A nanobody against a DjlA-type domain from Yoonia

A protein surface that mixes charged and oily groups poses a problem of discrimination: a partner must cover the nonpolar patches without stranding the polar groups beside them. The site considered here, on a co-chaperone DjlA N-terminal domain-containing protein from Yoonia, was a largely helical face and an adjoining loop, with arginines lying among hydrophobic side chains. All structures and binding effects described here were model predictions, not experimental findings.

Target sequence: MIRRIASFLGFDPEKPLRKKAAARVLSAMCHVGKCDGIIAAAEVALISDTIQRLTGRSFAPTEIMQMADQTRPNLEPQDYIAFGTGLRAEEKAVMIHGVLSIAISSGRIFPAEYVFVTTLAHGLGMHGTDFRRMLGLAIADMNARGA

Starting nanobody: QVQLVESGGGLVQAGGSLRLSCAASGNIAREYLVGWYRQTPGSQRELVATIFLNKKTDAGNTNYVDSVKGRFTISGDNAKNTVYLQMSSLKPEDTAVYYCNLIQWPMPKIDYYSYWGQGTQVTVSS

Structure prediction before any mutation:
């Protein structure tokens, strides 16, 4: 599973992401998961499964809930850029894939999720056709897992 | 709104070739992604290949799972609203029902739409 996802995104499927990159992916996923205020137990489970699949790193539910508690509303433009500072292009792609996986999980993207994801993508230097391609890939991945 | 019909499946011996077709009809957006999936009984559906297209080009961005790279080629034909999966060097492990899926985002809406075909059986005998 991790091998196929990593290969689809252009990664070496035999190596987990760097711990710092995976932690930033987790932070971004928690942000989108909290767009409606409270992160539900089902979303914590989804984040746990998704981040292991995409990054090869495991985070316990308590770690995910702690990260979610640290997320701030009302991010400034520099905060969105900071998600990607020091990340490789492929790590940024994993971040967008992870965030999109959470956002699409209900079968649609709610407006607050869309604003967060598109703003994050812009801050990472990914927009337009690249973003739409990543969205399509995230939906295709979800479809394979039991949609 | 969008309907998909797969065709081109059948029985073939190992080492053989087949070309699957996914014919789309209805209101297709300017940009869209088509994926081929396969499924065997008792298993989850497996993504095989994707192509990201727009209405102006048949040569889109493609992706393949490792098990089919070099053997399968996905392509599009906008004049026929059809996406193909050319399968070569087929193995018994490729035996499955193959489904196509079309995902699109009609601008300026933020919702996406996903459409499935009914599937076509591919059987590879040894």
């Amino acid at each position: 599973m991790i091998r196929r996802i990593a290969s689809f995104l252009g990664f070496d499927p035999e190596k987990p992401l760097r711990k710092k990159a995976a932690a930033r992916v987790l932070s971004a996923m928690c942000h989108v998961g909290k767009c409606d205020g409270i992160i539900a137990a089902a979303e914590v489970a989804l984040i746990s499964d998704t981040i292991q699949r995409l990054t090869g790193r495991s985070f316990a539910p308590t770690e995910i809930m702690q990260m979610a508690d640290q997320t701030r509303p009302n991010l400034e433009p520099q905060d969105y850029i900071a998600f990607g500072t020091g990340l490789r292009a492929e790590e940024k792609a994993v971040m967008i894939h992870g965030v999109l996986s959470i956002a699409i999980s209900s079968g649609r993207i709610f407006p607050a999720e869309y604003v967060f994801v598109t703003t994050l993508a812009h801050g990472l230097g990914m927009h337009g056709t690249d973003f739409r391609r990543m969205l399509g890939l995230a939906i295709a991945d979800m479809n394979a897992r039991g949609a | 709104q969008v309907q998909l019909v797969e065709s081109g499946g059948g029985l073939v011996q190992a080492g053989g070739s087949l070309r699957l077709s996914c014919a789309a009809s209805g209101n297709i957006a300017r940009e869209y992604l088509v994926g081929w999936y396969r499924q065997t009984p008792g298993s989850q559906r497996e993504l095989v290949a994707t192509i990201f297209l727009n209405k102006k080009t048949d040569a889109g961005n493609t992706n393949y799972v490792d098990s089919v790279k070099g053997r399968f080629t996905i392509s599009g034909d906008n004049a026929k609203n059809t996406v193909y999966l050319q399968m070569s060097s087929l193995k018994p492990e490729d035996t499955a029902v193959y489904y196509c899926n079309l995902i699109q985002w009609p601008m300026p809406k933020i919702d996406y739409y996903s459409y499935w075909g009914q599937g076509t059986q591919v059987t590879v005998s040894s």

Residues were numbered sequentially along each chain, without an antibody numbering scheme. The nanobody's framework lay against target Phe8 and the helical stretch around Ala140, CDR1 and CDR2 met target Arg132 and its neighbors, and CDR3 reached the target loop containing Ile109. Each round mutated the reference, meaning the best design so far, and was compared with it.

The first round changed binder Phe52 to Asp in CDR2, where the ring had rested on target Thr129, Arg132 and Arg133. Binding was evaluated for this mutation, which was predicted to hurt it severely. No reliable binding arrangement emerged. A carboxylate might seem a natural partner for arginines, but they also offer flat faces and aliphatic stems, which a ring probably covered much better than a short, strongly hydrated side chain could.

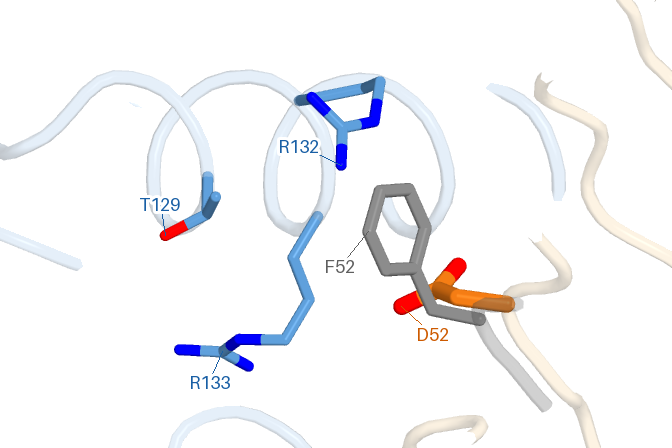
Binder Phe52 to Asp beside target Thr129, Arg132 and Arg133, with the old side chain gray, the new one orange and target residues blue. The close-ups each come from a single predicted structure, whose polar contacts are dashed; the text counts only contacts that most of the models share.

Round two changed binder Ile110 to Val in CDR3, trimming a side chain that touched target Tyr114. The prediction flagged no appreciable change in affinity. Valine kept that contact, while binder Val65 met target Arg4 and binder Ile103 met target Ala140. The missing carbon apparently mattered little, and the starting design remained the reference.

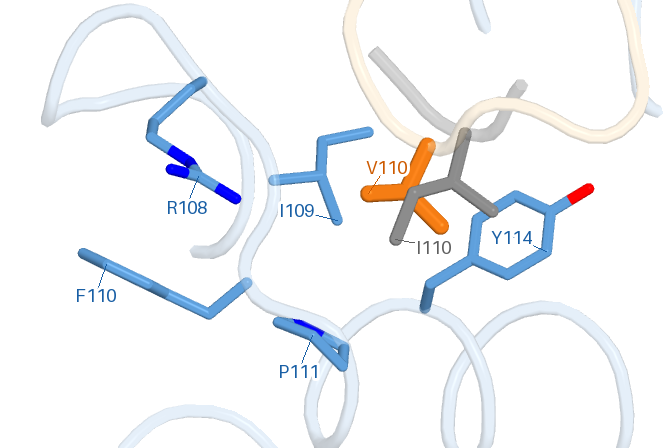
Binder Ile110 to Val near target Ile109 and Tyr114.

Round three combined binder Met107 to Asp with Tyr112 to Val, both in CDR3. The methionine had no persistent contact, whereas the tyrosine lay against target Ile104, Gly107, Arg108, Ile109 and Ile139 and hydrogen-bonded to the Ile104 backbone. Predicted binding suffered greatly, and the model could not place the binder with confidence. Valine was plausibly too small to fill the ring's place, although the added charge could also have contributed.

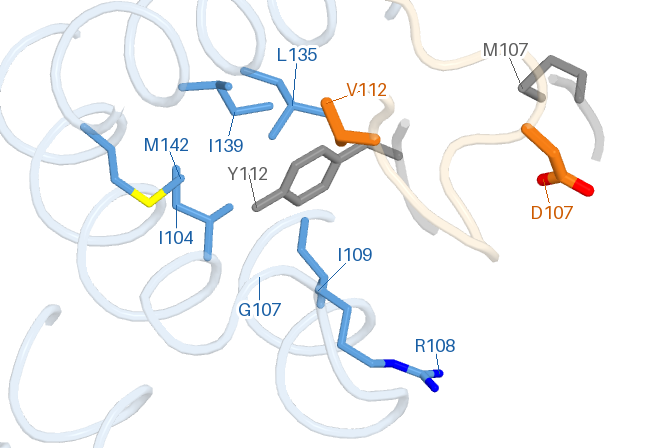
Binder Tyr112 to Val and Met107 to Asp, with target Ile104, Arg108, Ile109 and Ile139.

Round four paired binder Tyr112 to Leu, at that same site, with Asn101 to Ile, replacing a CDR3 residue that hydrogen-bonded to target Asn143. The computed verdict on the pair was a large impairment, again without a dependable complex. Leucine lacks a flat aromatic face and isoleucine cannot hydrogen-bond through its side chain, so either could have been responsible.

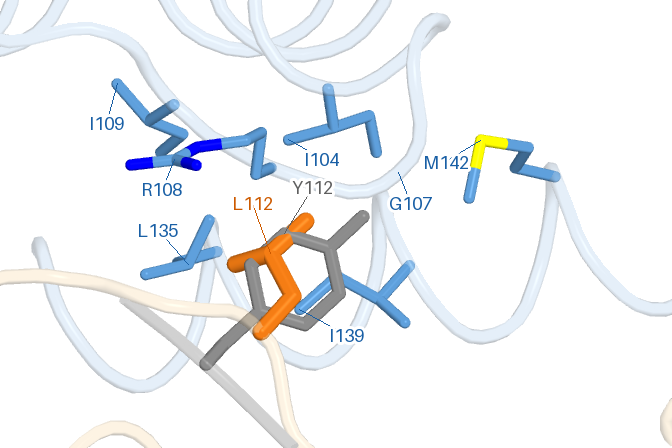
Binder Tyr112 to Leu among target Ile104, Gly107, Ile109 and Ile139.

Round five changed binder Tyr112 to Phe, removing the hydroxyl from the ring that lay between target Ile104 and Ile139. In this variant, the binder's modelled hold on the target was stronger, and it became the reference. The ring gave up the hydrogen bond and its contact with target Ile109, but kept its other neighbors and reached Met142. Binder Ile103 also met target Ala140, and binder Ser114 hydrogen-bonded to target Asn143. This largely nonpolar site seemed to value the ring above the hydroxyl, which is costly to strip of water.

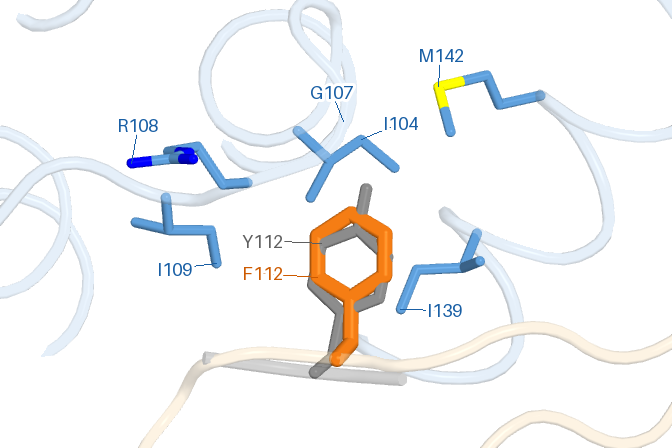
Binder Tyr112 to Phe with target Ile104, Arg108, Ile139 and Met142.

Round six changed binder Ile110 to Lys, at a position that now touched target Ile109. When binding was evaluated, the mutation was predicted to do great harm, and no trustworthy pose was found. A long cationic side chain may have been ill suited to hydrophobic surroundings close to target Arg108.

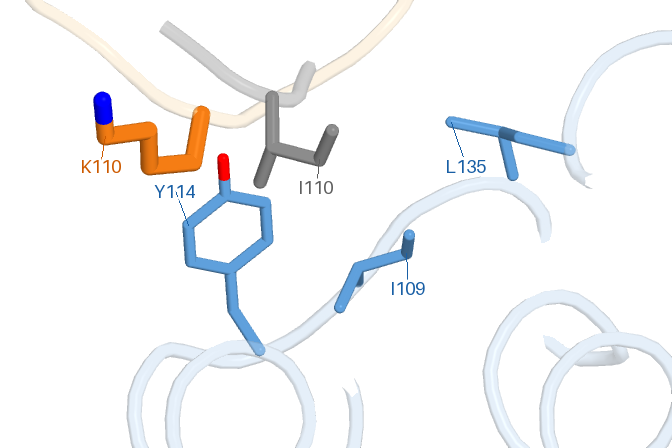
Binder Ile110 to Lys near target Ile109, Tyr114 and Leu135.

Round seven changed binder Trp105 to Tyr in CDR3, where the indole had lain on target Arg132, Leu135 and Gly136. The model flagged an affinity gain, and the mutation joined Phe112 in the reference. Tyrosine kept those neighbors, added target Ile139 and hydrogen-bonded to the backbone at Arg132 and Gly136. Glycine leaves a helix backbone exposed, and the narrower ring probably fitted more closely against it.

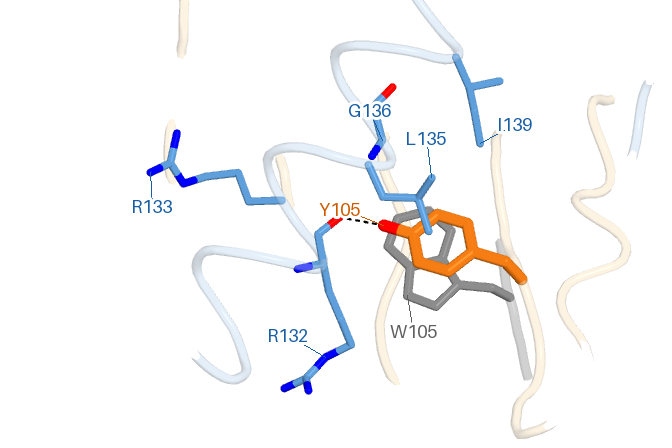
Binder Trp105 to Tyr against target Arg132, Leu135, Gly136 and Ile139.

Round eight combined binder Pro108 to Asp with Ile110 to Gly. The proline had only grazed target Tyr114, while the isoleucine contacted both Ile109 and Tyr114. Predicted binding improved, and both mutations were carried forward. Asp108 found no lasting partner, but Gly110 formed a main-chain hydrogen bond with the backbone of target Ile109. In this new reference, binder Met107 also engaged the target. A more pliable CDR3 may have settled closer, although neither mutation could be credited separately.

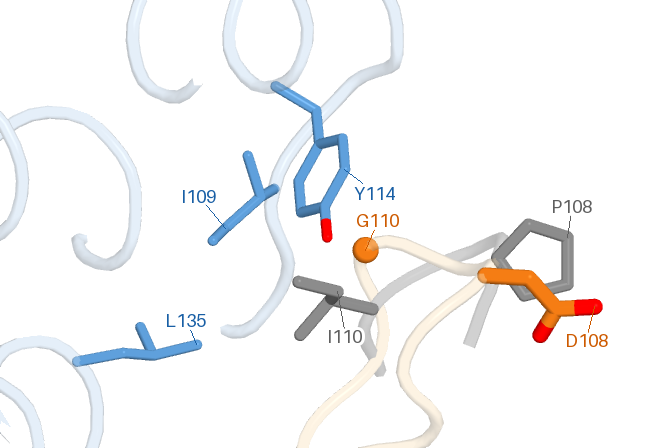
Binder Ile110 to Gly and Pro108 to Asp near target Ile109, Tyr114 and Leu135.

Round nine changed binder Met107 to Pro and Lys109 to Asp. The methionine now lay on target Arg132 and hydrogen-bonded through its backbone to target Tyr114, which the lysine merely brushed. On this target, the pair amounted to a large predicted impairment. Pro107 made no sustained contact, and Asp109 only grazed target Arg108. Despite minor gains elsewhere, binder Phe112 lost target Met142 and binder Ser114 lost its bond to target Asn143, suggesting a disturbance that spread along CDR3.

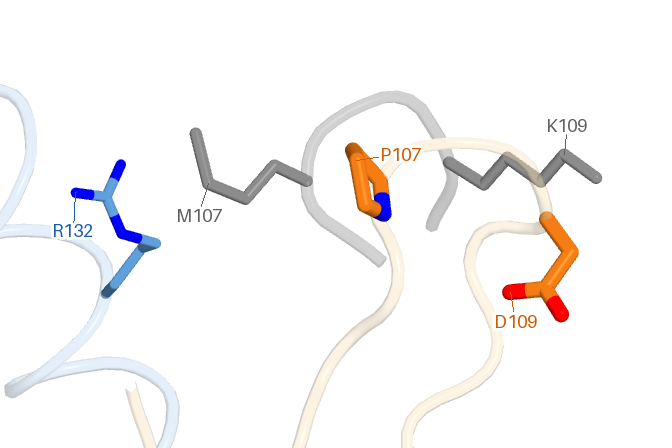
Binder Met107 to Pro and Lys109 to Asp, with target Arg132.

Round ten paired binder Ala29 to Ser, at a CDR1 position without regular contacts, with Tyr105 to Leu, replacing the ring that spanned target Arg132 to Ile139 and bonded to the Arg132 backbone. The binder's computed hold was essentially unchanged, and the reference stood. Ser29 stayed unengaged and Leu105 touched only target Leu135, while binder Glu31 and Phe52 picked up target Thr129. Those gains may have compensated, but the tyrosine's hydrogen bonding appeared dispensable.

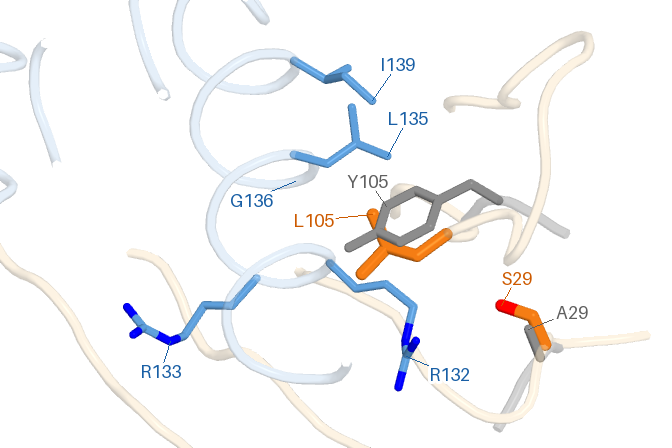
Binder Tyr105 to Leu and Ala29 to Ser, with target Arg132, Leu135 and Ile139.

Round eleven changed binder Thr50 to Glu and Gly110 to Asp. The CDR2 threonine had nestled against target Phe8 and Leu137, and the glycine had bonded to the backbone of target Ile109. Evaluation predicted that the pair badly hurt binding, leaving no well-defined complex. Burying a carboxylate against hydrocarbon could have been costly, as could giving up glycine's backbone freedom, and the two were not separated.

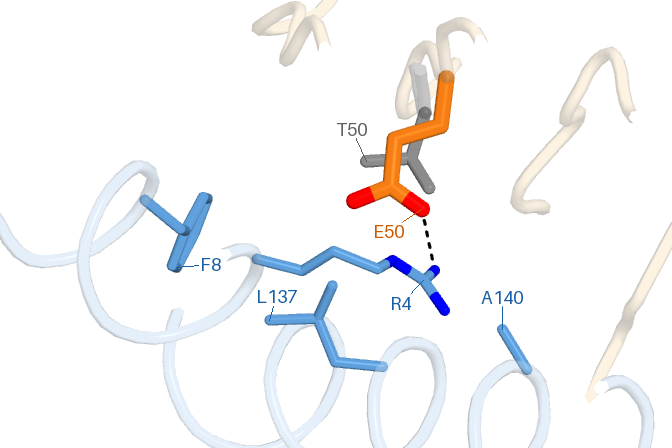
Binder Thr50 to Glu near target Arg4, Phe8, Leu137 and Ala140.

Round twelve made binder Met107 to Pro alone, at the residue linking target Arg132 and Tyr114. The prediction flagged a large loss of affinity. Proline kept neither contact, and although a few interactions appeared elsewhere, binder Gly110 lost its bond to target Ile109, Ile103 lost target Ala140 and Phe112 lost target Met142. Proline restricts the backbone and has no amide hydrogen, so it probably distorted the loop. It was enough by itself to account for the result of round nine.

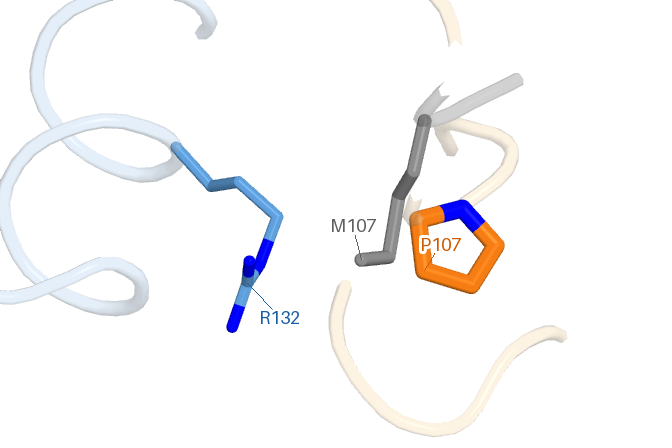
Binder Met107 to Pro beside target Arg132.

Round thirteen combined binder Glu31 to Met with Asn101 to Asp. The CDR1 glutamate had formed a salt bridge with target Arg132, and the asparagine a hydrogen bond with target Asn143. Modelled binding suffered heavily. The nanobody adopted a different pose, with Met31 against target Met142 and Asn143, and Asp101 paired with target Arg132. The two positions had effectively traded partners, suggesting that the location of the negative charge helped to orient the binder.

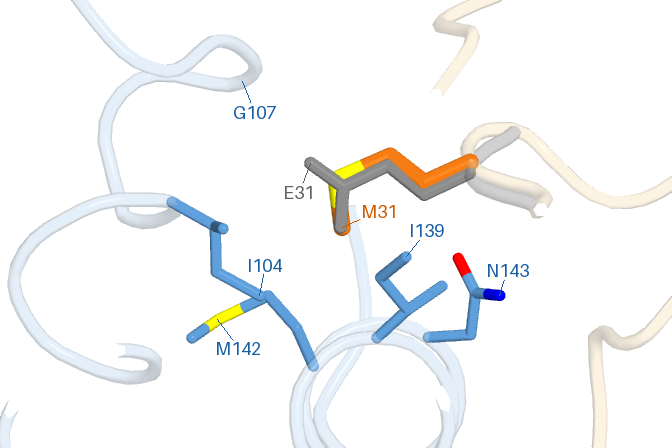
Binder Glu31 to Met near target Met142 and Asn143, with the old binder laid onto the new pose.

Round fourteen joined binder Met107 to Pro, at the contact with target Arg132 and Tyr114, to Phe112 to Tyr, at the site lined by target Ile104, Gly107, Arg108, Ile139 and Met142. The expected effect was a plain impairment. Pro107 again lacked a steady partner, Tyr112 kept only target Ile104, Gly107 and Ile139, and binder Gly110 and Ser114 lost their hydrogen bonds. The loss was milder than with proline alone, which the contacts did not explain, so it could not be blamed on the hydroxyl.

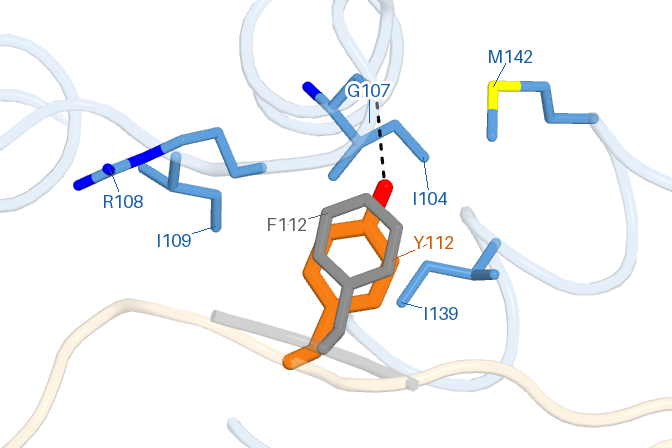
Binder Phe112 to Tyr among target Ile104, Gly107, Ile139 and Met142.

Round fifteen changed binder Thr50 to Ile and Tyr105 to Gln. The threonine had touched target Phe8 and Leu137, and the tyrosine had covered target Arg132, Leu135, Gly136 and Ile139. The binder's predicted hold was far weaker, and no convincing placement was obtained. Isoleucine may have crowded a snug position, or glutamine may have been too polar for a patch that accepted tryptophan, tyrosine and leucine.

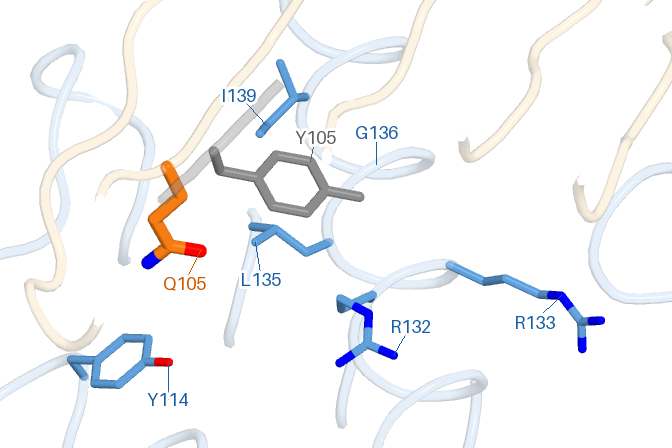
Binder Tyr105 to Gln against target Arg132, Leu135, Gly136 and Ile139.

The best design was therefore the reference from round eight, carrying Trp105 to Tyr, Pro108 to Asp, Ile110 to Gly and Tyr112 to Phe. It was predicted to bind far better than the starting nanobody, with a confidently modelled interface.

Final sequence: QVQLVESGGGLVQAGGSLRLSCAASGNIAREYLVGWYRQTPGSQRELVATIFLNKKTDAGNTNYVDSVKGRFTISGDNAKNTVYLQMSSLKPEDTAVYYCNLIQYPMDKGDFYSYWGQGTQVTVSS

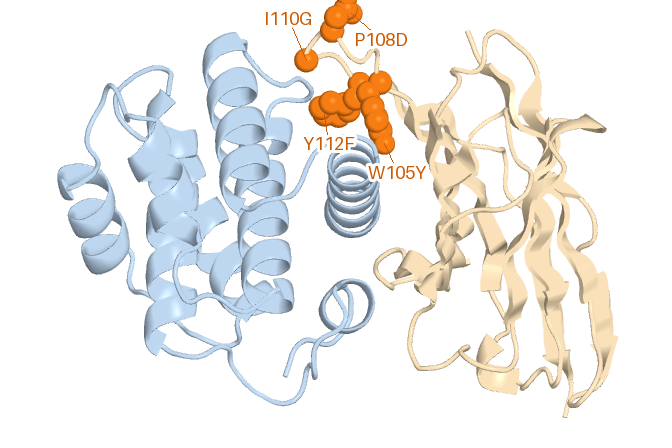
The final complex, with the target pale blue, the binder pale orange and side chains that differ from the start as orange spheres.

For this target, the predictions favored nonpolar coverage supported by well-placed polar contacts. The binder did best with phenylalanine at 112, against target Ile104, Ile139 and Met142; phenylalanine at 52, over target Arg132 and Arg133; and tyrosine, or apparently leucine, at 105, beside target Leu135. Binder Met107 and Gly110, the latter introduced with Asp108, supplied backbone hydrogen bonds. Binder Glu31 facing target Arg132, Asn101 facing target Asn143 and Thr50 against target Phe8 seemed worth keeping, though each was changed only in a pair. Framework contacts, including those of binder Tyr37 and Leu47 around target Ala140, persisted but were never tested by mutation. The clearest things to avoid in the binder were aspartate at 52, lysine at 110 and proline at 107, with weaker evidence against aliphatic residues at 112 and glutamine at 105.